Designing an antibody Fv against a bacterial DUF302 protein

The target was a bacterial DUF302 domain-containing protein.

Target sequence: MEAQGLKSLESRYSVHQTMDRLEELLRGKGIKIFARFDQAAEALAVGIAMPPMELLIFGDPKTGSPLMIKYPSLAIDLPLKALAWESEEKKVYLSFNSTDYFVGRHHVAGEPFKPVEGLLAQAVDEEPGPAQAKGR

Starting Fv, numbered sequentially along each chain: VH: QITLKESGPTLVKPTQTLTLTCTVSGFSLTGYYINWIRQPPGKALEWLGVIMGNDKAVYNAAFMSRLTITKDNSKNQVVLTMNNMDPVDTATYYCARGSDESSYFAFGYWGQGTLVTVSS VL: DIQMTQSPSSLSASVGDRVTITCKASQDISNRLAWYQQKPGKAPKLLIYDASNRFTGVPDRFSGSGYGTDFTFTISSLQPEDIATYFCQQYSIGPFTFGQGTKLEIK

Co-folded model of the target and the binder:
């Protein structure tokens, strides 16, 4: 079940492939990858088997730092995080904090992380065809 | 479609290092874990370890001091290296993978296995 | 390490008989148990995963049940091609461990 304040997209790819795709997309936009954790591997190293699960920590200080100056409490939730995980039903999800979470918790105005949601959506789907620009 | 195949020497002398290669086809190594399992003649299977999608290997502690598992995604190969072989290490060695419908550690796909005999 | 104990170690039955094999884990493994069939000189074949789910292509006569520490594998009507060794495997707690096997023969 989806946690409150968390948005999840179903992925067509494995957990590892989903994260590889997301990393590539983020790096292509100049977004820094701070860390990538394989939670299932860490659990198995201490003898606990779990389904695949990887956490990616990423951000852009140029965008995030002004927000943290304006909303200091937001810093507990930055850099941004995305979680790729496999359910008991063998479905793969990419989960991340929603805009409503940031608004509700930190009173963040607007949707400063909306462009990132587009990249997250691409990571879970087939590559889209050539973009068709309209007025932009 | 999905295949795994173990290759390497079938006879090894005591104290020598065993190197086995698992060659896969029909799937991408970046998306799946590859396990190594062995079976001494007439005995139970023993799980040796797994290499996971991020090249992180996790080993059975009983073999950890002598065992290395690595992979090369571009060659579709996973390599088992086991140092200081002893006659008790005589076994059929398998590489194996979970299926999409089962657990990653309930092995739906196995190589045919290769018997490695350790003797003088 | 979790020990998996199978019973019986061998068994002989007639075609058409119902066959039951049990597997006991030394500690709680939830439903993380698989059953395999292995014929001489061949790699194991997965029959049952997560204690009770039949793997694709496995005939309906094969079934499994259990949770926690006590697990049961059943062949509802034994066929001649079912001559094999059967064993369980836990995958809840590393290192993953296998039962010693049950050799099934036909009278």
């Amino acid at each position: 079940m989806e946690a409150q304040g968390l948005k999840s997209l179903e992925s067509r790819y494995s957990v590892h492939q989903t994260m590889d795709r997301l990393e590539e997309l983020l790096r292509g936009k100049g977004i820094k990858i701070f860390a990538r954790f394989d939670q299932a591997a860490e659990a198995l190293a201490v003898g606990i088997a779990m389904p695949p699960m990887e956490l990616l920590i990423f951000g852009d200080p140029k965008t995030g730092s002004p927000l943290m100056i304006k909303y200091p409490s937001l810093a507990i939730d930055l850099p941004l995080k995305a979680l790729a995980w496999e359910s008991e039903e063998k479905k793969v999800y990419l989960s991340f904090n929603s805009t409503d979470y940031f608004v509700g918790r930190h009173h963040v105005a607007g949707e400063p992380f909306k462009p990132v949601e587009g990249l997250l959506a691409q990571a879970v789907d087939e590559e889209p065809g050539p973009a068709q620009a309209k007025g932009r | 479609q999905i295949t795994l195949k173990e290759s390497g020497p079938t006879l090894v002398k005591p104290t020598q290092t065993l190197t086995l290669t698992c060659t896969v086809s029909g799937f991408s190594l970046t998306g799946y874990y590859i396990n190594w399992i062995r079976q001494p003649p007439g005995k139970a299977l023993e799980w040796l370890g797994v290499i996971m999608g991020n090249d992180k290997a996790v080993y059975n502690a009983a073999f950890m001091s002598r065992l290395t598992i690595t992979k090369d995604n571009s060659k579709n190969q996973v390599v088992l290296t086991m140092n200081n072989m002893d006659p008790v290490d005589t076994a059929t060695y398998y590489c194996a993978r979970g299926s999409d419908e089962s657990s990653y550690f309930a092995f739906g796909y196995w190589g045919q296995g290769t018997l490695v005999t350790v003797s003088s | 390490d979790i020990q998996m104990t199978q019973s019986p170690s061998s068994l002989s039955a007639s075609v058409g008989d119902r066959v039951t094999i049990t597997c006991k884990a030394s500690q709680d493994i939830s439903n993380r148990l698989a059953w395999y069939q292995q014929k001489p000189g061949k790699a194991p074949k997965l029959l049952i995963y997560d204690a009770s789910n039949r793997f694709t292509g496995v005939p309906d006569r094969f079934s499994g049940s259990g949770y926690g520490t006590d697990f049961t594998f059943t062949i509802s009507s034994l066929q001649p091609e079912d001559i094999a060794t059967y064993f369980c495997q836990q995958y809840s707690i590393g290192p993953f461990t296998f039962g010693q096997g049950t050799k099934l023969e036909i009278k």

All structures and binding effects described here were computed, and none was measured.

Round 1 combined heavy M52G with light R32H. Heavy Met52, in CDR-H2, lay against Ala40, Ala41 and Leu44 of a target helix, while light Arg32, in CDR-L1, formed a salt bridge with target Glu88. Predicted binding was far weaker than for the starting design, which remained the parent. The variant could not be placed reliably on the target. Losing the nonpolar side chain, the charge pair or both may have been responsible.

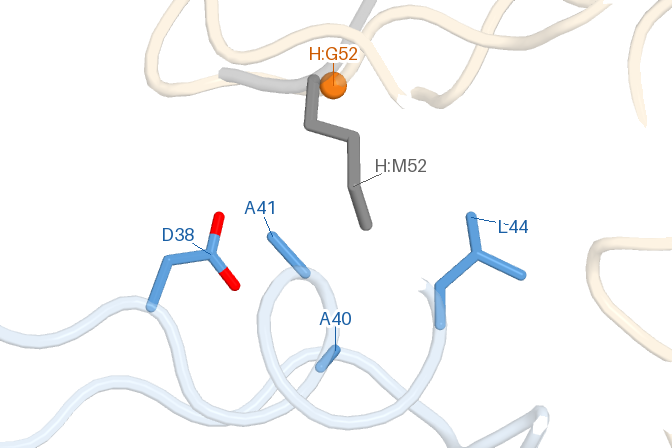
Heavy M52G beside target Asp38, Ala40, Ala41 and Leu44, with the old side chain gray, the new one orange and target residues blue. Only one of the repeated predictions is pictured each time, with dashes for its possible hydrogen bonds; the text counts only contacts that most of the models share.

Round 2 tried heavy G53Q, at a CDR-H2 glycine that only grazed target His16. The variant underperformed the parent in silico and was dropped. No dependable pose emerged, but a flexible polar side chain may have gained too little contact to pay for its bulk.

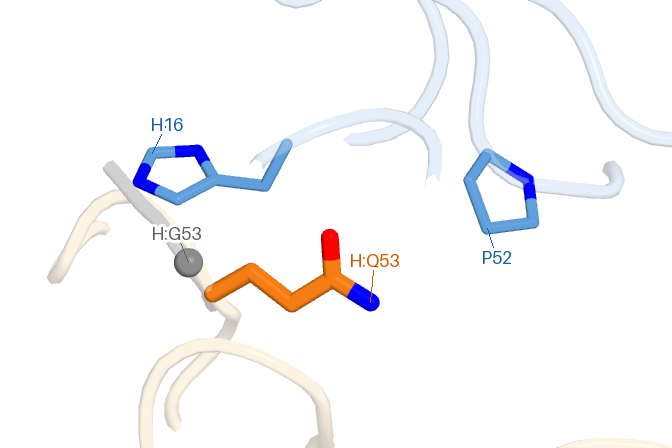
Heavy G53Q with target His16 and Pro52.

In round 3, heavy N54R replaced a CDR-H2 asparagine in faint contact with target His16 and Asp38. Predicted binding was essentially unchanged, and the parent was retained. Arg54 formed a salt bridge with target Glu23 but also lay against the positively charged target Arg36, while heavy Tyr104 gained a hydrogen bond to target Glu86. Repulsion between the arginines plausibly offset the gains.

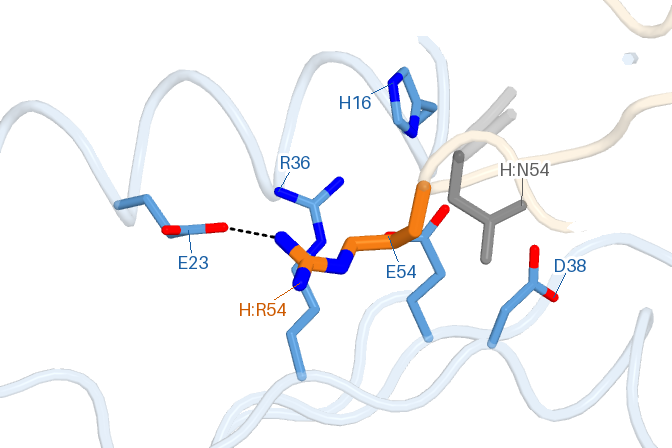
Heavy N54R among target His16, Glu23, Arg36, Asp38 and Glu54.

Round 4 paired heavy V58S with light S92A. Heavy Val58, in CDR-H2, rested on target Leu44, and light Ser92, in CDR-L3, made a backbone-to-backbone hydrogen bond with target Ala49. The modelled interaction got weaker, so neither substitution was kept. There was no trustworthy pose to inspect. Since alanine can make the same backbone bond, losing the valine's nonpolar contact seemed the likelier cause.

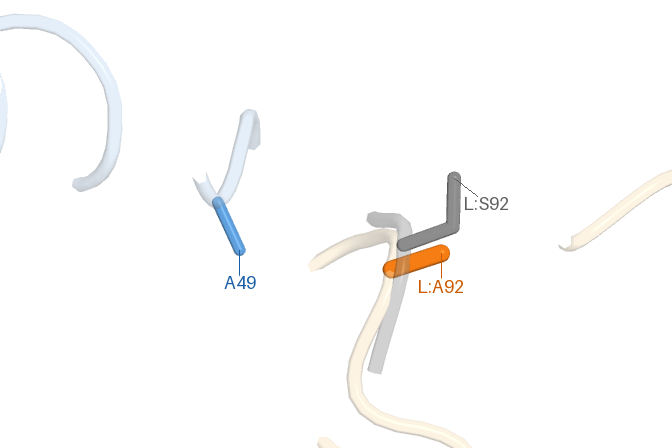
Light S92A with target Ala49.

Round 5 introduced heavy S102D and light R32E. The backbone of heavy Ser102, in CDR-H3, was hydrogen-bonded to target Lys90, and light Arg32 paired with target Glu88. Predicted binding was weaker, and the parent stood. The variant's placement was uncertain. An acid facing Glu88 could have turned attraction into repulsion, although its effect was not separated from that of the aspartate.

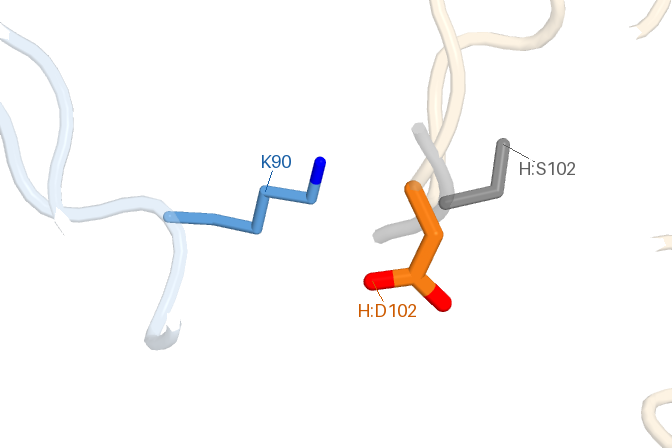
Heavy S102D with target Lys90.

Round 6 tested heavy V58A alone, shortening the valine that met target Leu44. This variant underperformed by a wide margin in silico and was discarded. It had no reliable pose. Alanine and serine both lack valine's branched hydrocarbon, suggesting that the helix needed nonpolar bulk here, though the contacts did not explain why round 4 had lost less.

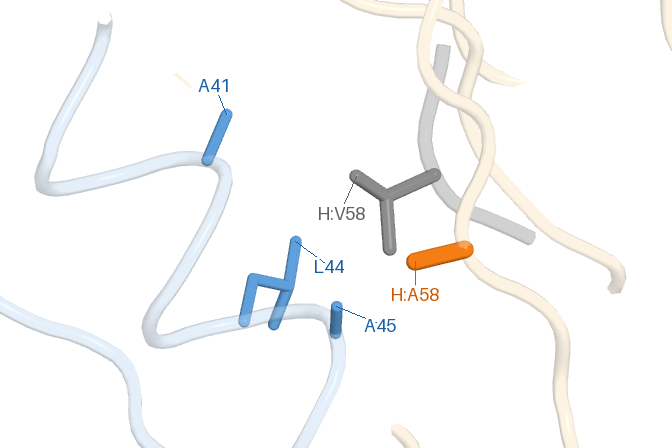
Heavy V58A beside target Ala41, Leu44 and Ala45.

In round 7, heavy M52Y accompanied light I93S. The methionine covered target Ala40, Ala41 and Leu44, whereas light Ile93, in CDR-L3, merely brushed target Gly47. The modelled interaction got much weaker, and both were rejected. No convincing complex was found. A rigid ring may have fitted the helix less well than flexible methionine, but the serine could also have contributed.

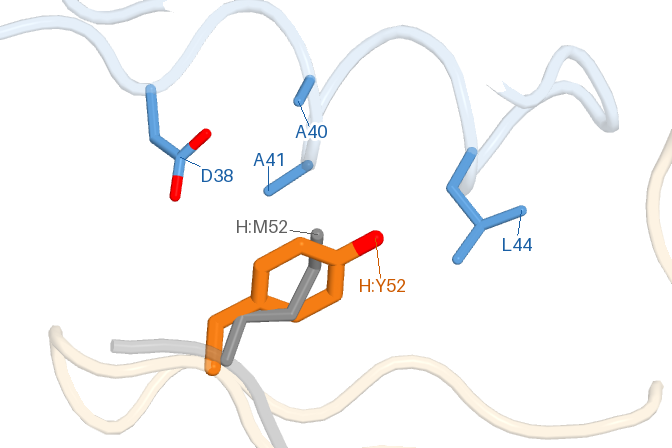
Heavy M52Y laid onto the parent's pose, with target Asp38, Ala40, Ala41 and Leu44.

Round 8 made heavy M52W and heavy N54K, changing the same helix-facing methionine and the asparagine near target His16 and Asp38. Predicted binding fell sharply, leaving the parent in place. The pose was again unresolved. A positive charge had been tolerated at heavy position 54, so suspicion fell on tryptophan. Position 52 seemed to need a medium-sized side chain, although it had only been changed alongside other positions.

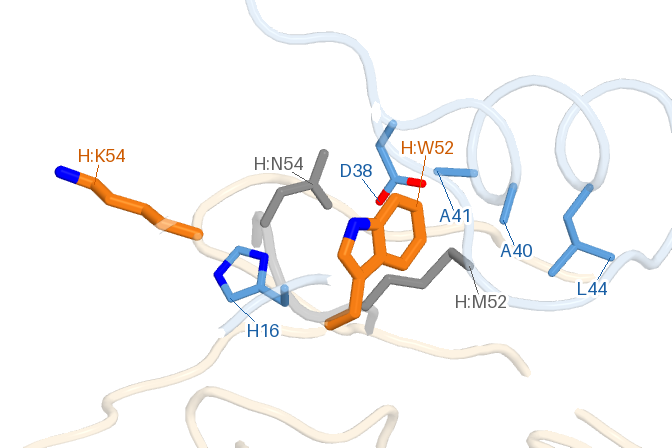
Heavy M52W and N54K laid onto the parent's pose, with target His16, Asp38, Ala40, Ala41 and Leu44.

Round 9 tried light G94Q in CDR-L3, where the glycine formed a backbone-to-backbone hydrogen bond with target Gly47. The variant outperformed the parent in silico and took its place. Gln94 preserved that bond and lay against target Leu44 and Gly47. Elsewhere, heavy Phe105 gained contact with target Ala49, while heavy Met52 lost contact with target Ala40. The glutamine probably filled unused space where the target helix gave way to a loop.

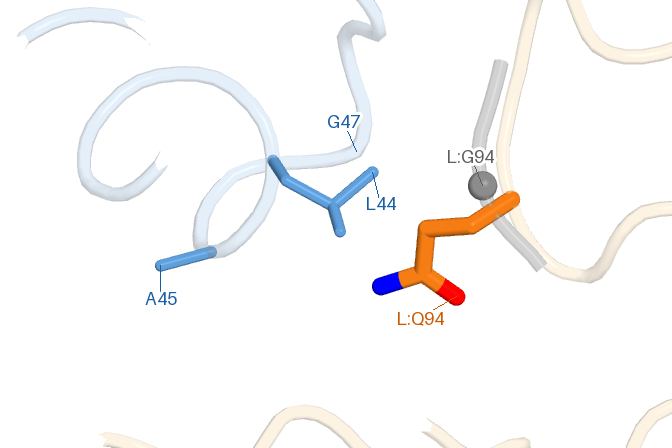
Light G94Q with target Leu44, Ala45 and Gly47.

Round 10 combined heavy Y33I with light S92G. Heavy Tyr33, in CDR-H1, lightly touched target Asp38 and Ala40, and the light Ser92 backbone bonded to that of target Ala49. Predicted binding was far weaker than for the new parent, so the pair was dropped. With no secure pose, the cause remained open: isoleucine lacks tyrosine's reach and hydroxyl, and glycine might have loosened CDR-L3.

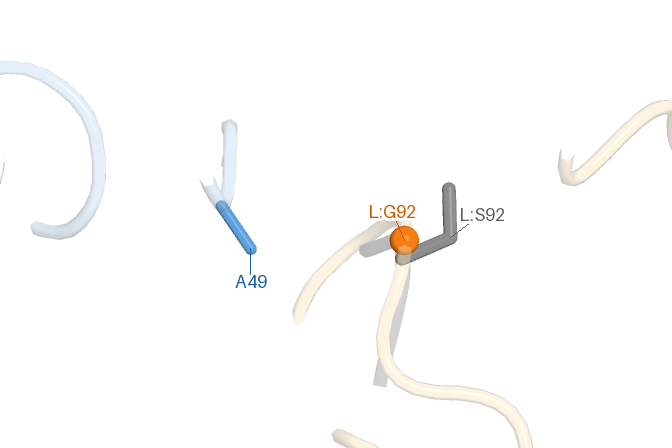
Light S92G with target Ala49.

In round 11, heavy G53Y replaced a glycine that by then had no consistent target contact. The modelled interaction got stronger, and this variant became the parent. Tyr53 settled against target His16 and Asp38, although heavy Met52 lost contact with target Leu44. Given the earlier result with glutamine, the benefit probably came from a broad, rigid aromatic surface and not simply from adding a side chain.

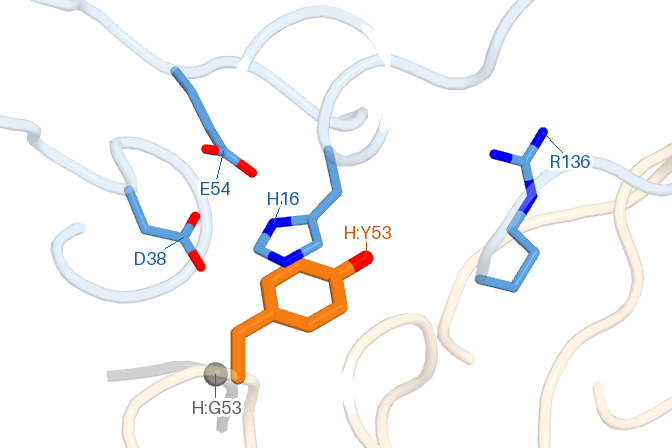
Heavy G53Y among target His16, Asp38, Glu54 and Arg136.

Round 12 joined heavy K56R to light I93Y. In the parent, heavy Lys56 of CDR-H2 only just reached target Glu42, and light Ile93 lay against target Gly47 and Ile48. Predicted binding was stronger, and both substitutions were carried forward. Arg56 formed a salt bridge with Glu42, while Tyr93 rested on Ile48. Arginine's longer reach may have restored a pairing that lysine had made in the starting design, and the ring may have covered Ile48 better, but neither could be credited alone.

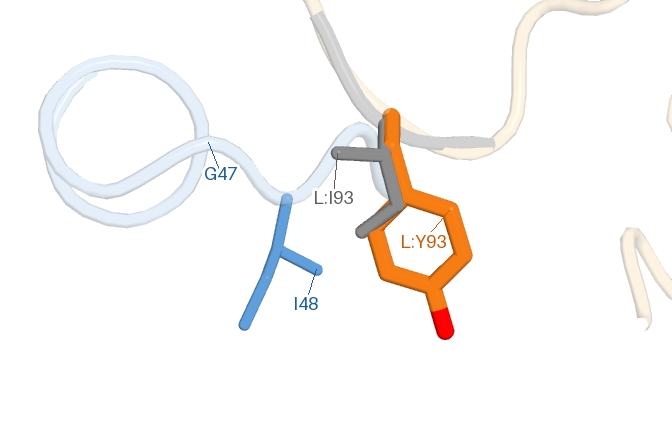
Light I93Y with target Gly47 and Ile48.

Round 13 tested light Y91M, at a CDR-L3 tyrosine in marginal contact with target Ala49. The variant greatly underperformed in silico and was set aside. Methionine kept that faint contact, but heavy Tyr33 lost a hydrogen bond to target Asp38, heavy Tyr53 no longer lay against Asp38, and heavy Tyr104 lost its packing with target Ala40. Light Tyr91 may therefore have supported the heavy-chain loops, mattering more than its own contact suggested.

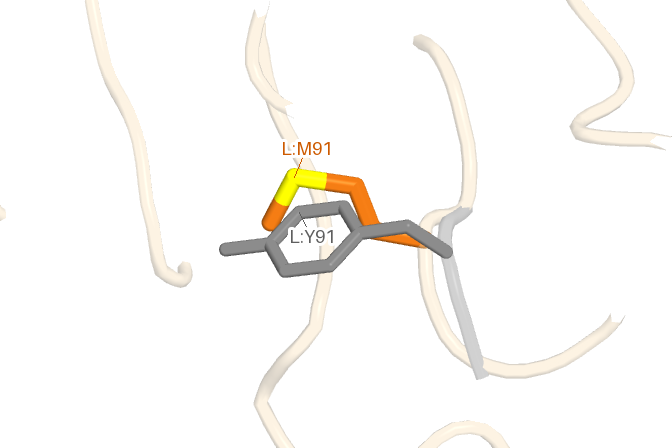
Light Y91M, with no target residue near enough to be drawn.

Round 14 paired heavy S102P with light Q94G. Heavy Ser102 now only skimmed target Lys90. Light Gln94 lay against target Leu44 and Gly47 and was hydrogen-bonded to the backbone of each. The modelled interaction got far weaker, and the parent was kept. Gly94 retained only the backbone bond to Gly47, and Pro102 made no lasting contact. Undoing the gain of round 9 probably hurt, and proline may also have constrained CDR-H3.

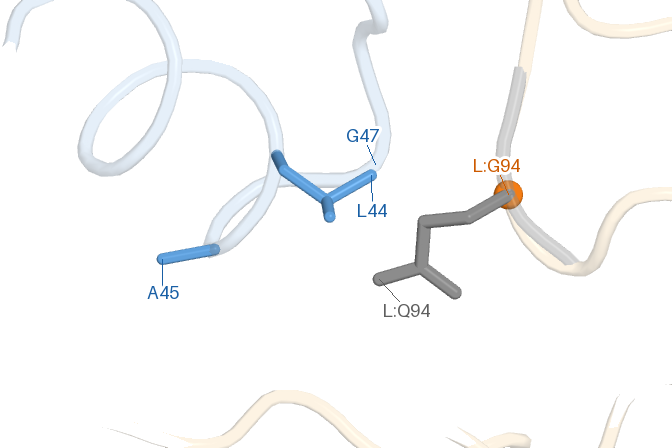
Light Q94G with target Leu44, Ala45 and Gly47.

In round 15, heavy E101Q came with light Q94Y. Heavy Glu101, in CDR-H3, scarcely touched target Lys90, while light Gln94 engaged target Leu44 and Gly47. Predicted binding was much weaker, and neither was adopted. The variant lacked a credible pose. Tyrosine may have been too bulky for the glutamine's niche, or neutralizing the glutamate may have removed an attraction to Lys90.

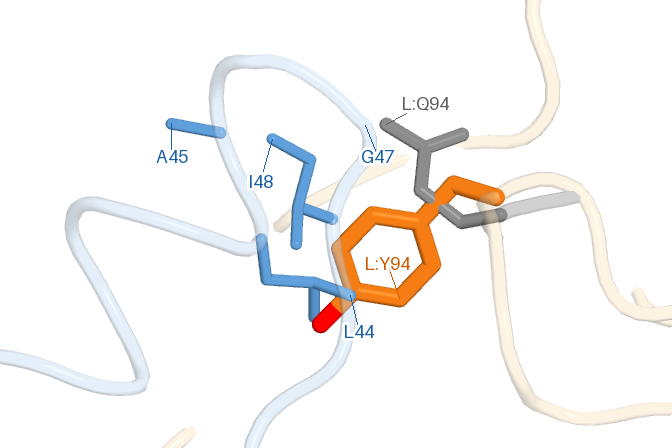
Light Q94Y laid onto the parent's pose, with target Leu44, Ala45, Gly47 and Ile48.

Round 16 combined heavy Y53S with light Q94G. The tyrosine had covered target His16 and Asp38, and the glutamine target Leu44 and Gly47. The variant underperformed heavily in silico and was not kept. Ser53 still touched His16 and made a backbone hydrogen bond to it, and Gly94 kept its backbone bond to Gly47, but the pose shifted. Heavy Tyr32 now met target Gly135 and heavy Asn54 met Asp38, while heavy Tyr33 lost its bond to Asp38 and heavy Tyr104 left target Ala40. The new contacts apparently could not compensate for removing side chains that had each helped separately.

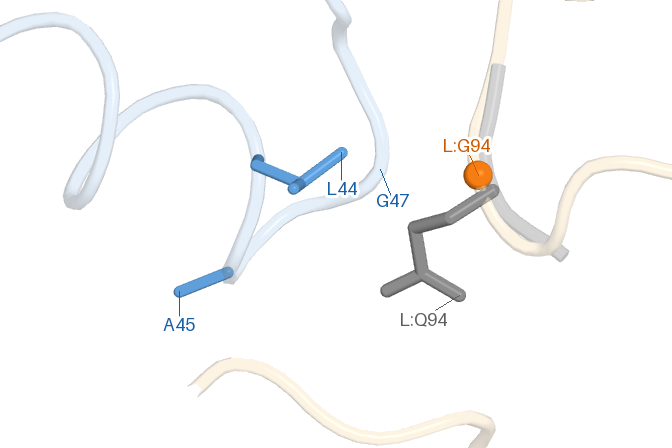
Light Q94G beside target Leu44, Ala45 and Gly47.

Round 17 made light N31S and light D50N. Light Asn31, in CDR-L1, grazed target Glu88, and light Asp50, in CDR-L2, formed a salt bridge with target Lys90. The modelled interaction got weaker, so the parent stayed. Neither new residue held a steady target contact, and the heavy-chain contacts with target Asp38 and Ala40 that had disappeared in round 13 were lost again. Removing the charge opposite Lys90 was a plausible cause, though it was not tested alone.

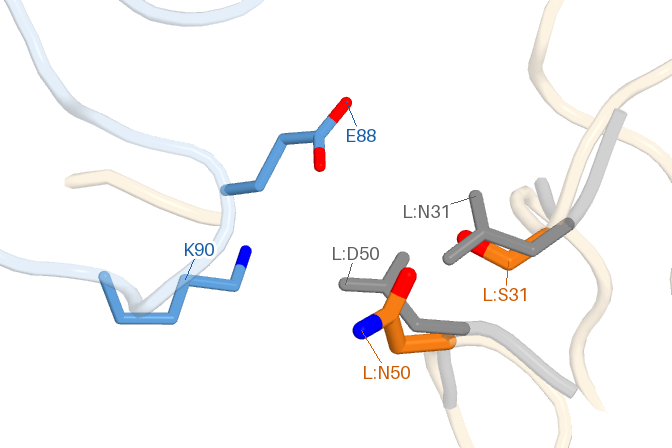
Light D50N and N31S with target Glu88 and Lys90.

The best design overall came from round 12 and carried heavy G53Y and K56R with light I93Y and G94Q. It far outperformed the starting design in silico, and its interface was predicted with confidence.

Final sequence: VH: QITLKESGPTLVKPTQTLTLTCTVSGFSLTGYYINWIRQPPGKALEWLGVIMYNDRAVYNAAFMSRLTITKDNSKNQVVLTMNNMDPVDTATYYCARGSDESSYFAFGYWGQGTLVTVSS VL: DIQMTQSPSSLSASVGDRVTITCKASQDISNRLAWYQQKPGKAPKLLIYDASNRFTGVPDRFSGSGYGTDFTFTISSLQPEDIATYFCQQYSYQPFTFGQGTKLEIK

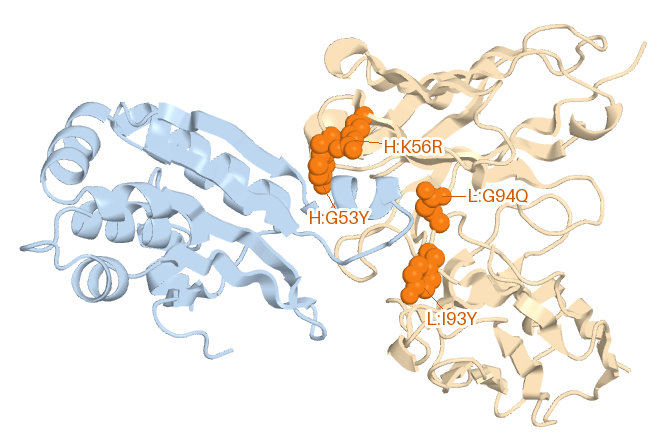
The whole final complex, with the target pale blue, the binder pale orange and side chains that differ from the start as orange spheres.

Taken together, the predictions favored nonpolar cover for the target surface from Ala40 to Pro52, supplied by heavy Met52, Val58, Tyr104 and Phe105 and light Tyr93 and Phe96. They favored glutamine at light 94, with the backbones of light 92 and 94 bonded to target Ala49 and Gly47, and tyrosine at heavy 53 against target His16 and Asp38, beside the hydrogen-bonding heavy Tyr33. Around this core, the preferred design matched charges: heavy Arg56 with target Glu42, light Arg32 with target Glu88, and light Asp50 with target Lys90.

The predictions argued against shrinking heavy Val58, putting glutamine at heavy 53 or exchanging light Tyr91 for methionine, and showed no benefit from a positive charge beside target Arg36. Less certainly, because the substitutions came in pairs, they disfavored glycine or large aromatics at heavy 52, tyrosine at light 94, and losing the light-chain charges facing target Glu88 and Lys90.